The starting design is a helical minibinder of 72 residues, rich in charged side chains, and the modelling finds no reliable way to seat it on its target, ribosomal protein S4 from Gammaproteobacteria.

The target sequence, which may be one domain of the protein: MLYVVECAYTDPQSEAAWNTFYNQEKLPALVSVPGFYASQRFRALSEGCPCYLALHDIHDATVIDSDAYRRNGGGHFARWQSAIADWHRHLFLTNNTLREVAPDEVLLLGDTAEDLPVAAPILLQPGGLATEQTRYAAILPRDNLHHLATTAAVFIYQPITARLRNPAQRA

The starting binder: SRREIRRRARKVLQSESEDDLDELFRELMRRAPREERDDLRKLKEKIRDLYDRGDYDRFREKIRNVRDFFGD

Computed backbone of the complex, before any changes:
């Protein structure tokens, strides 16, 4: 299951500190929660979409209701929330796990599979929370963005972290 | 209880009253670790400022986020 947290950030003076906190403290704490498998953060390259995404591979929807999530994943909510805008959480059922998006690659998100310039986009079906719309995801080399039609309704994201994995794995 | 937080947040969304906002945040601060109470107090003041300047859409957004994060 894919857990997606999207937002914008409205205070330029604290934005760098917020990203440092998220990348170095919050994201590692989240991937240590039982039922989190991996996480990666992104910044938008396109306009008209949420400026920041966090993508989490999780076991199921119960993970984000857990006490462990609230202690580790939800920490410092009040500290940063006043500068955060358009904060939304989504749960998707996926037909495939998204791999790491490398620094020279981009993540594409779209509402139709035909808008994505790959043979088999990853299907993201609504799986909980206020998630109402099916979406599609693809990973491309950044240099291949010229293959994207100018009329495509596609959001483009660059990675701003590695894909962090839960250090606690079953044998 | 998280159920109580959801109830109080819903009440704030209905009434948009300062008294209901104060009650919600009093409940949040009562349950919070001591080191997080100052952050909650600052957040309440920012939310009040949104309402006072007429930014009702952002006000409601913040209350929904508090409900969703703290109240399930």
């Amino acid at each position: 299951m894919l857990y997606v947290v999207e937002c914008a950030y409205t205070d330029p003076q604290s934005e760098a500190a917020w990203n440092t906190f998220y990348n170095q403290e919050k994201l590692p704490a989240l991937v240590s929660v039982p039922g989190f498998y991996a996480s990666q953060r992104f910044r938008a390259l396109s306009e008209g979409c949420p400026c920041y995404l966090a993508l989490h591979d999780i076991h199921d929807a119960t993970v984000i209701d857990s006490d462990a999530y609230r202690r580790n994943g939800g920490g410092h909510f009040a500290r940063w929330q006043s500068a955060i805008a358009d904060w939304h959480r989504h749960l998707f059922l996926t037909n495939n796990t998204l791999r790491e998006v490398a620094p020279d690659e981009v993540l594409l998100l779209g509402d139709t599979a035909e808008d994505l310039p790959v043979a088999a986009p990853i299907l993201l079906q609504p799986g909980g929370l206020a998630t109402e719309q099916t979406r599609y995801a693809a990973i491309l080399p950044r240099d291949n963005l010229h293959h994207l039609a100018t009329t495509a309704a596609v959001f483009i994201y660059q990675p701003i972290t590695a894909r962090l994995r839960n250090p606690a794995q079953r044998a | 209880s998280r159920r109580e937080i959801r109830r109080r947040a819903r009440k704030v969304l209905q009434s948009e009253s300062e008294d209901d906002l104060d009650e919600l945040f009093r409940e949040l601060m009562r349950r919070a670790p001591r080191e997080e109470r100052d952050d909650l107090r600052k957040l309440k003041e920012k939310i009040r400022d949104l309402y006072d300047r007429g930014d009702y859409d952002r006000f409601r957004e913040k209350i929904r986020n508090v409900r969703d994060f703290f109240g399930d």

Every structure and every effect on binding described here comes from computation, not from experiment. Each round edits the binder that ranks best so far, called the template, which at first is the starting design.

Q: What does D39F do in the binder's third helix?

A: It ranks worse. An aromatic ring replaces a small acid, but neither version settles into a dependable position on the target, so there are no contacts to explain the drop.

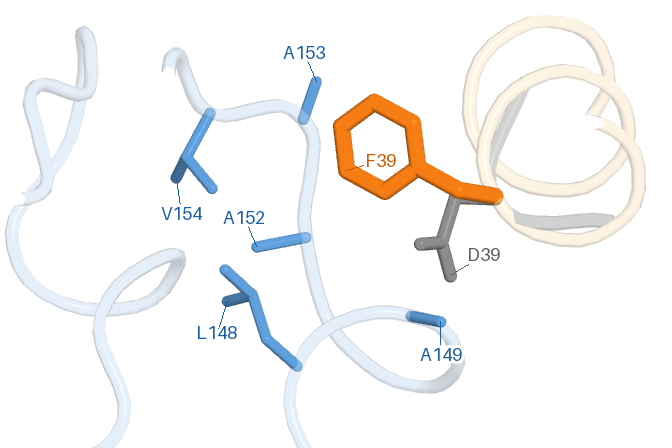
D39F, with the old binder laid onto the new pose near target Leu148, Ala149, Ala152, Ala153 and Val154; in the close-ups the old side chain is gray, the new one orange and target residues blue. Here and below, any dashes link polar atoms that lie close in one sampled model; the text counts only contacts that most of the models share.

Q: How does D39T/D72I compare?

A: This pair also ranks worse. It removes acids from the third helix and the binder's tail, and the placement remains uncertain.

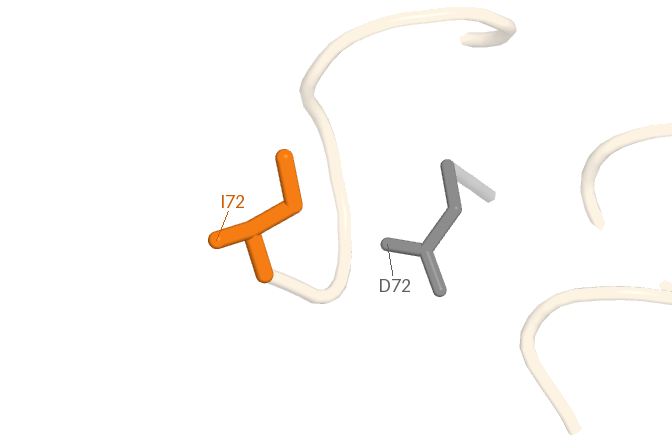
D72I, with the old binder laid onto the new pose and no target residue near enough to draw.

Q: What about D39I/K46F, both in the third helix?

A: The design ranks below the template. Trading charges for hydrophobic side chains yields no convincing interface. Every replacement of binder Asp39 so far has come in a losing design, though without a trustworthy pose the reason is unclear.

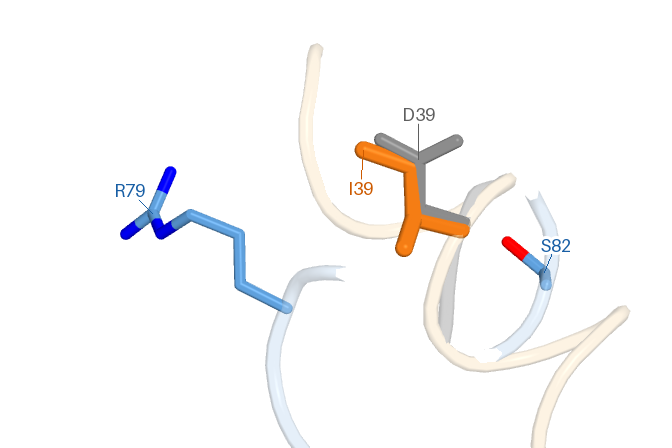
D39I, with the old binder laid onto the new pose, beside target Arg79 and Ser82.

Q: And R2N/F69L, near opposite ends of the chain?

A: The ranking is again worse. The first helix loses a positive charge and the fourth an aromatic ring, and the binder still has no settled position. The starting design remains the template.

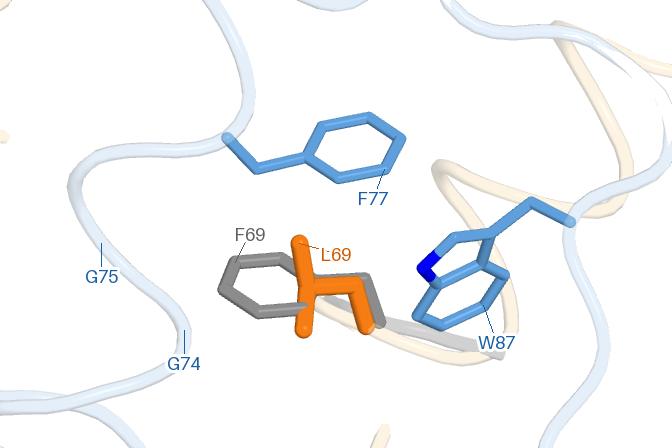
F69L, with target Gly74, Gly75, Phe77 and Trp87.

Q: What happens with K62Q in the fourth helix?

A: It ranks better and becomes the template. A defined pose now appears. Binder Gln62 hydrogen-bonds to target Gln81 through both backbone and side chain, bonds to the backbone of target Gln81 and Ile84, and rests against Gln81 and Ser82. An amide can both donate and accept hydrogen bonds, whereas lysine's charged tip only donates, which may be why glutamine suits this end of a target helix.

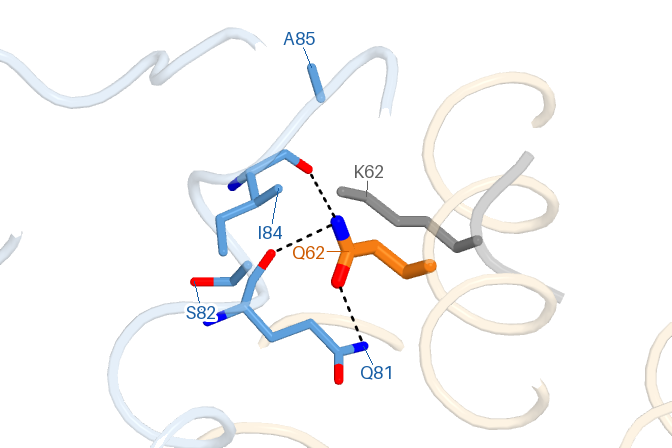
K62Q, with target Gln81, Ser82, Ile84 and Ala85.

Q: How does the third helix take E36L/L40K?

A: The variant ranks far worse. In the template, binder Glu36 hydrogen-bonds to the backbone of target His76, and binder Leu40 lies against target Ala78. After the edits the pose is no longer reliable. Leucine's side chain cannot make that bond, and lysine brings a charge to a nonpolar contact, so either edit could be responsible.

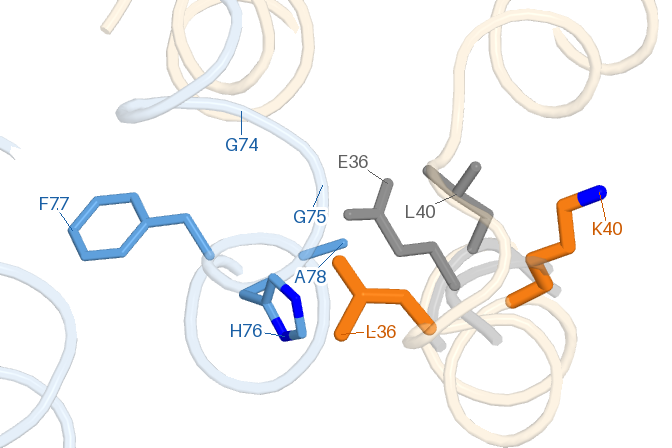
E36L/L40K, with the variant laid onto the earlier design's pose, near target Gly74, Gly75, His76, Phe77 and Ala78.

Q: What is the effect of R2Y in the first helix?

A: The ranking is essentially unchanged, and the template stays. Binder Arg2 touches target Arg70, putting like charges close together. Tyr2 keeps the contact without the charge, so relieving that repulsion seems insufficient by itself.

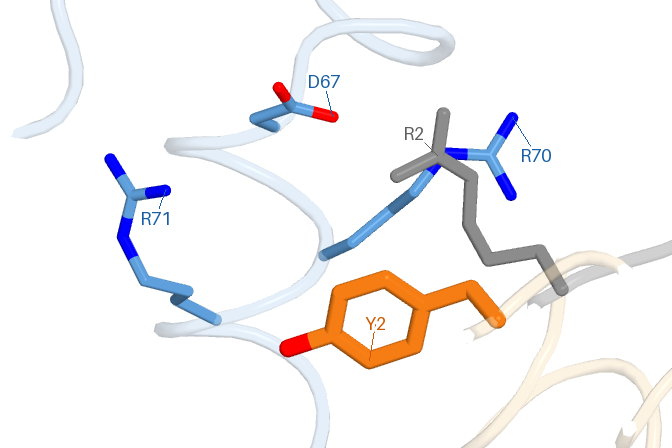
R2Y, with target Asp67, Arg70 and Arg71.

Q: Where does Q62N/F69D leave the design?

A: It ranks far worse, and the defined pose is lost. Asparagine keeps the amide of binder Gln62 but is one carbon shorter, perhaps too short for the bonds to target Gln81 and Ile84. Aspartate puts a charge where binder Phe69 nestles against target Phe77, Gln81 and Trp87. Both are plausible causes, and this round cannot separate them.

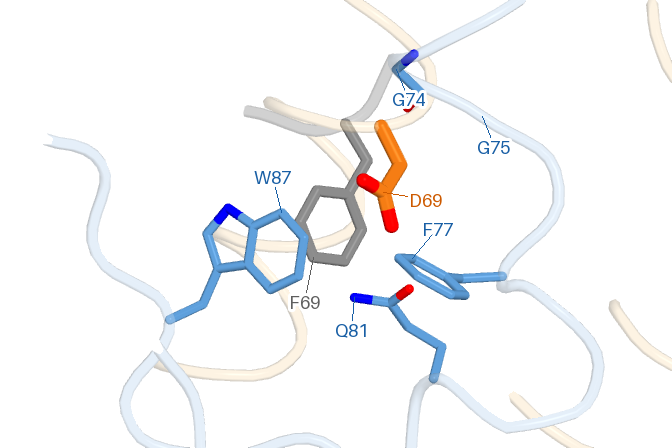
F69D, with target Gly74, Gly75, Phe77, Gln81 and Trp87.

Q: What comes of K46H/V66T?

A: The pair ranks better, and both edits enter the template. In the third helix, His46 keeps the contact that Lys46 has with target Ser82 but gives up its hydrogen bond. In the fourth, Val66 only grazes target Gln81, while the similarly sized Thr66 has a hydroxyl and hydrogen-bonds to it. That bond is an attractive explanation, although neither edit is tested alone.

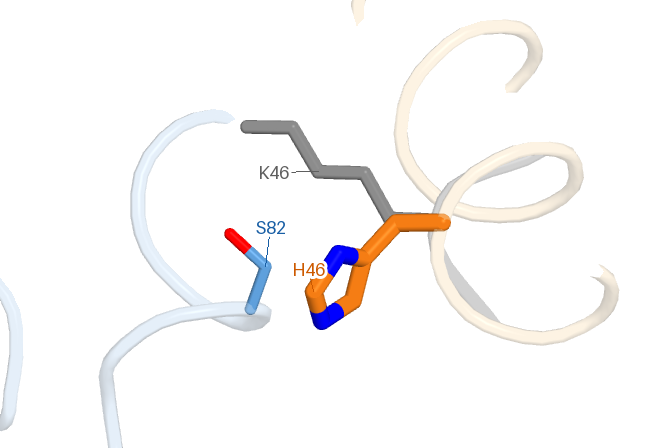
K46H, with target Ser82.

Q: How does D72N, at the binder's last residue, fare?

A: It ranks about level with the template and is not kept. Both the acid and the amide merely brush target Arg70 and Arg89. Elsewhere, binder Arg2 gains a hydrogen bond to the backbone of target Arg70, with no evident benefit.

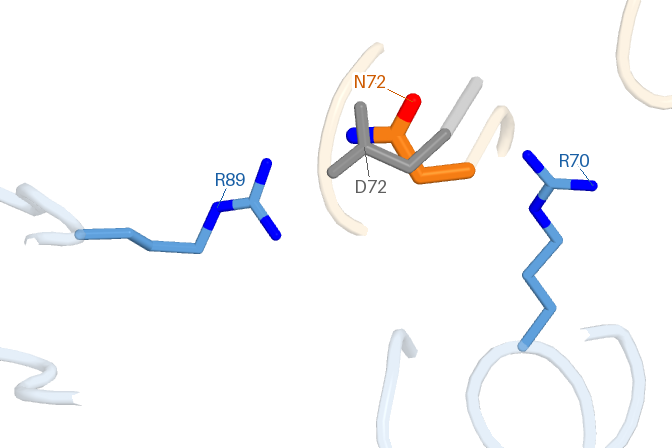
D72N, with target Arg70 and Arg89.

Q: What does E36Q/F70I bring?

A: It brings a worse ranking. Binder Gln36 hydrogen-bonds to and leans on target His76, which Glu36 hardly reaches in this template. In the fourth helix, Ile70 meets target Ala78 as Phe70 does, and binder Asp72 now contacts target Arg70. However, binder Asn65 loses its bond to the backbone of target Ile84. The new contacts may come at the cost of fit along the fourth helix, but the cause is uncertain.

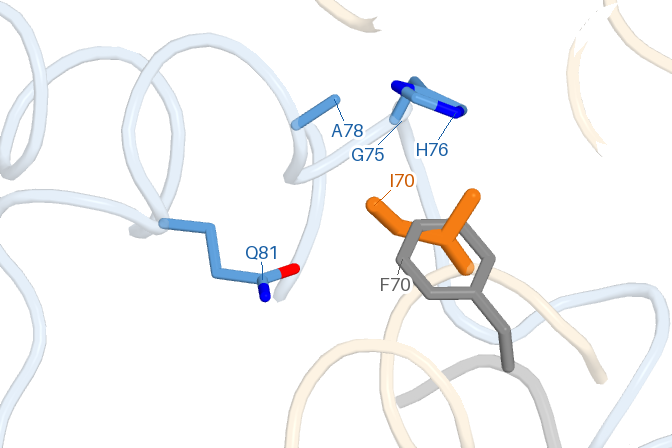
F70I, with target Gly75, His76, Ala78 and Gln81.

Q: What happens with R2F/D72N?

A: This combination ranks better and is carried forward. Binder Phe2 lies against target Arg70 and Arg71, where Arg2 meets only Arg70. Binder Asn72 stays in light contact with target Arg70 and Arg89 and now skims Tyr69, while binder Leu43 loses touch with target Ser82.

Since D72N alone makes no clear difference on the same template, the gain probably depends on Phe2, alone or together with Asn72. A ring can lie along arginine side chains without repelling them, but tyrosine's neutral result on an earlier template cautions against expecting any aromatic to help.

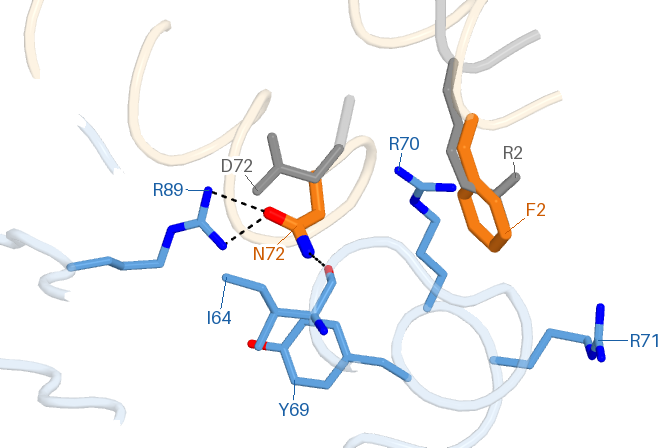
R2F/D72N, with target Ile64, Tyr69, Arg70, Arg71 and Arg89.

Q: How does E61M/Q62F, in the fourth helix, turn out?

A: It ranks far worse, with no dependable pose. Binder Glu61 sits against target Ala85 and hydrogen-bonds to the backbone of target Asp86, despite the nearby like charge. Binder Gln62 supplies the bonds to target Gln81 and Ile84. Methionine and phenylalanine cannot reproduce this side-chain bonding, which suggests that this stretch needs polar partners.

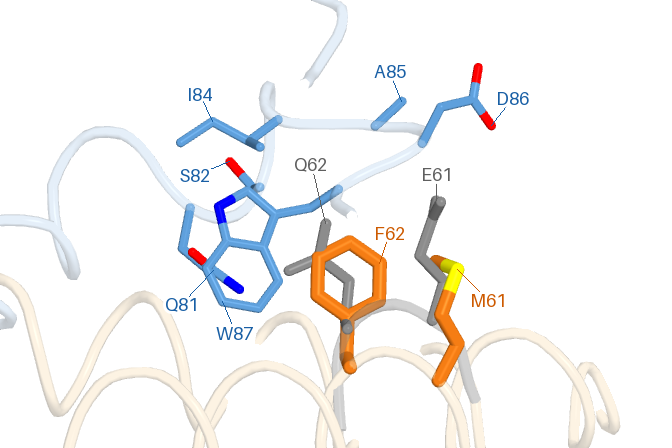
E61M/Q62F, with target Gln81, Ser82, Ile84, Ala85, Asp86 and Trp87.

Q: What about E36D/N65M?

A: The design ranks better and takes over as the template. The shorter binder Asp36 has no lasting contact with the target, giving up Glu36's touch on target His76. In the fourth helix, Asn65 rests only on target Gln81, whereas Met65 also reaches Ile84 and Trp87. Binder Leu43 regains target Ser82. A flexible, nonpolar methionine filling a hydrophobic patch is a likely source of the gain, though Asp36 may contribute.

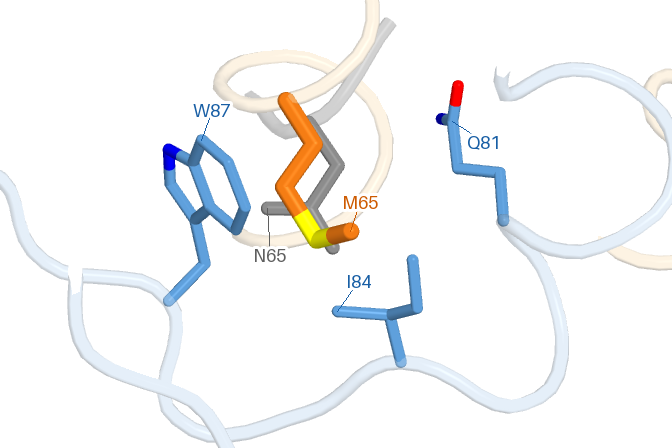
N65M, with target Gln81, Ile84 and Trp87.

Q: What follows from L43A/R58E?

A: A far worse ranking follows. In the third helix, Leu43 presses on target Gln81 and Ser82, while the small Ala43 scarcely reaches Ala78 and Gln81. In the fourth, Arg58 hydrogen-bonds to the backbone of target Ser82 and Ile84 and lies on Ala85. Glu58 loses all of this and puts a negative charge near target Asp86.

Binder Glu61 gains a bond to the backbone of target Trp87, but binder Met65 and Phe69 both lose target Gln81, and Phe69 also loses Ile84. Lost bulk, lost bonds and repulsion may all play a part.

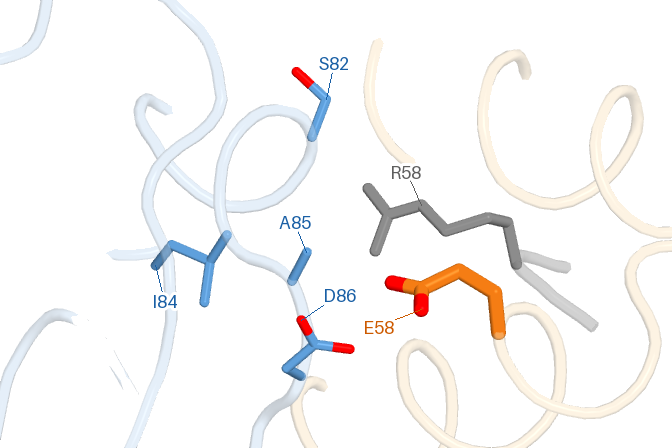
R58E, with target Ser82, Ile84, Ala85 and Asp86.

Q: How do the substitutions in R58K/Q62E compare?

A: Together they rank worse. Binder Lys58 keeps the bond to the backbone of target Ile84 but loses Ser82 and Ala85. Binder Glu62 still bonds to target Gln81, yet loses the bonds to the backbone of Gln81 and Ile84. Binder Leu43 also trades target Ser82 for Ala78. Backbone carbonyls need hydrogen-bond donors, so a likely reading is that lysine spans fewer of them than arginine, and glutamate lacks glutamine's donor altogether.

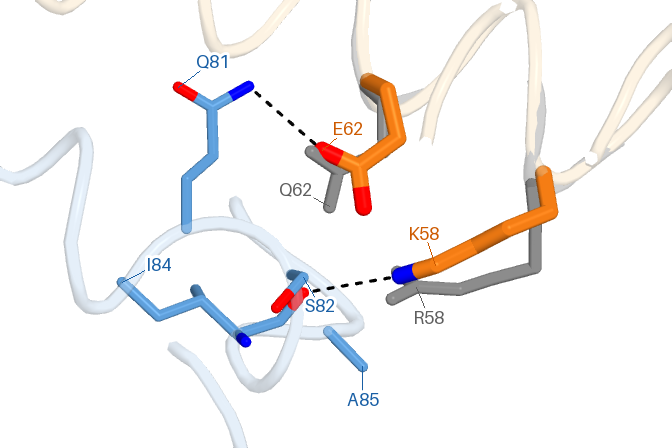
R58K/Q62E, with target Gln81, Ser82, Ile84 and Ala85.

Q: What does E61F/F70Q do?

A: It ranks far worse. Binder Phe61 contacts target Ala85 and Trp87 but drops Glu61's bond to the backbone of Asp86. Binder Gln70 only brushes target Arg70 and Phe77, where Phe70 covers Gly75 and Ala78. Binder Asp36 now bonds to and rests on target His76, and binder Leu43 reaches Ala78. Yet binder Arg58 loses its bonds to the backbone of target Ser82 and Ile84, and binder Gln62 its bond to Ile84. The edits seem to unsettle bonding beyond their own positions.

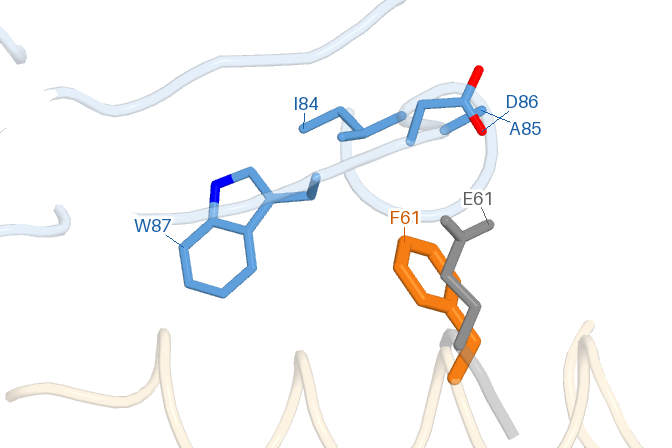
E61F, with target Ile84, Ala85, Asp86 and Trp87.

The best design overall is the template from the E36D/N65M round, carrying R2F/E36D/K46H/K62Q/N65M/V66T/D72N. It ranks far better than the start, and its interface is predicted with confidence.

Its sequence: SFREIRRRARKVLQSESEDDLDELFRELMRRAPREDRDDLRKLKEHIRDLYDRGDYDRFREQIRMTRDFFGN

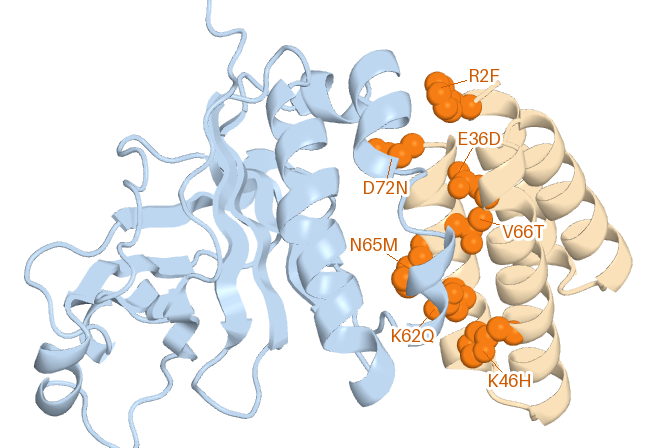
The final complex, with the target pale blue, the binder pale orange and the side chains that differ from the start as orange spheres.

Q: What does this target want from a binder?

A: The predictions favor a fourth helix that supplies hydrogen bonds around target Gln81 to Asp86. Binder Gln62 has the clearest support, since that edit alone produces a defined pose. Beside it, Arg58 bonds to the backbone of target Ser82 and Ile84, Glu61 to that of Asp86, and Thr66 to Gln81.

Next to these, the models favor large nonpolar side chains: binder Met65 and Phe69 on target Ile84 and Trp87, with Phe69 also on Phe77, and binder Phe70 over target Gly75 and Ala78. From the third helix, Leu40 covers target Ala78, Leu43 meets Gln81 and Ser82, and His46 meets Ser82.

Around the edge, binder Asp39 and Asp68 form salt bridges with target Arg79 and Arg89, respectively. In the final model, binder Phe2 lies on target Asp67 and Arg70, and binder Asn72 hydrogen-bonds to target Ile64, Arg70 and Arg89.

The predictions disfavor replacing binder Arg58 or Gln62, even with close relatives, making position 61 hydrophobic, and putting smaller or polar side chains at 40, 43, 69 or 70, although most of this evidence comes from paired edits. Extra contact with target His76 appears not to be worth any loss of the bonds around Gln81 and Ile84.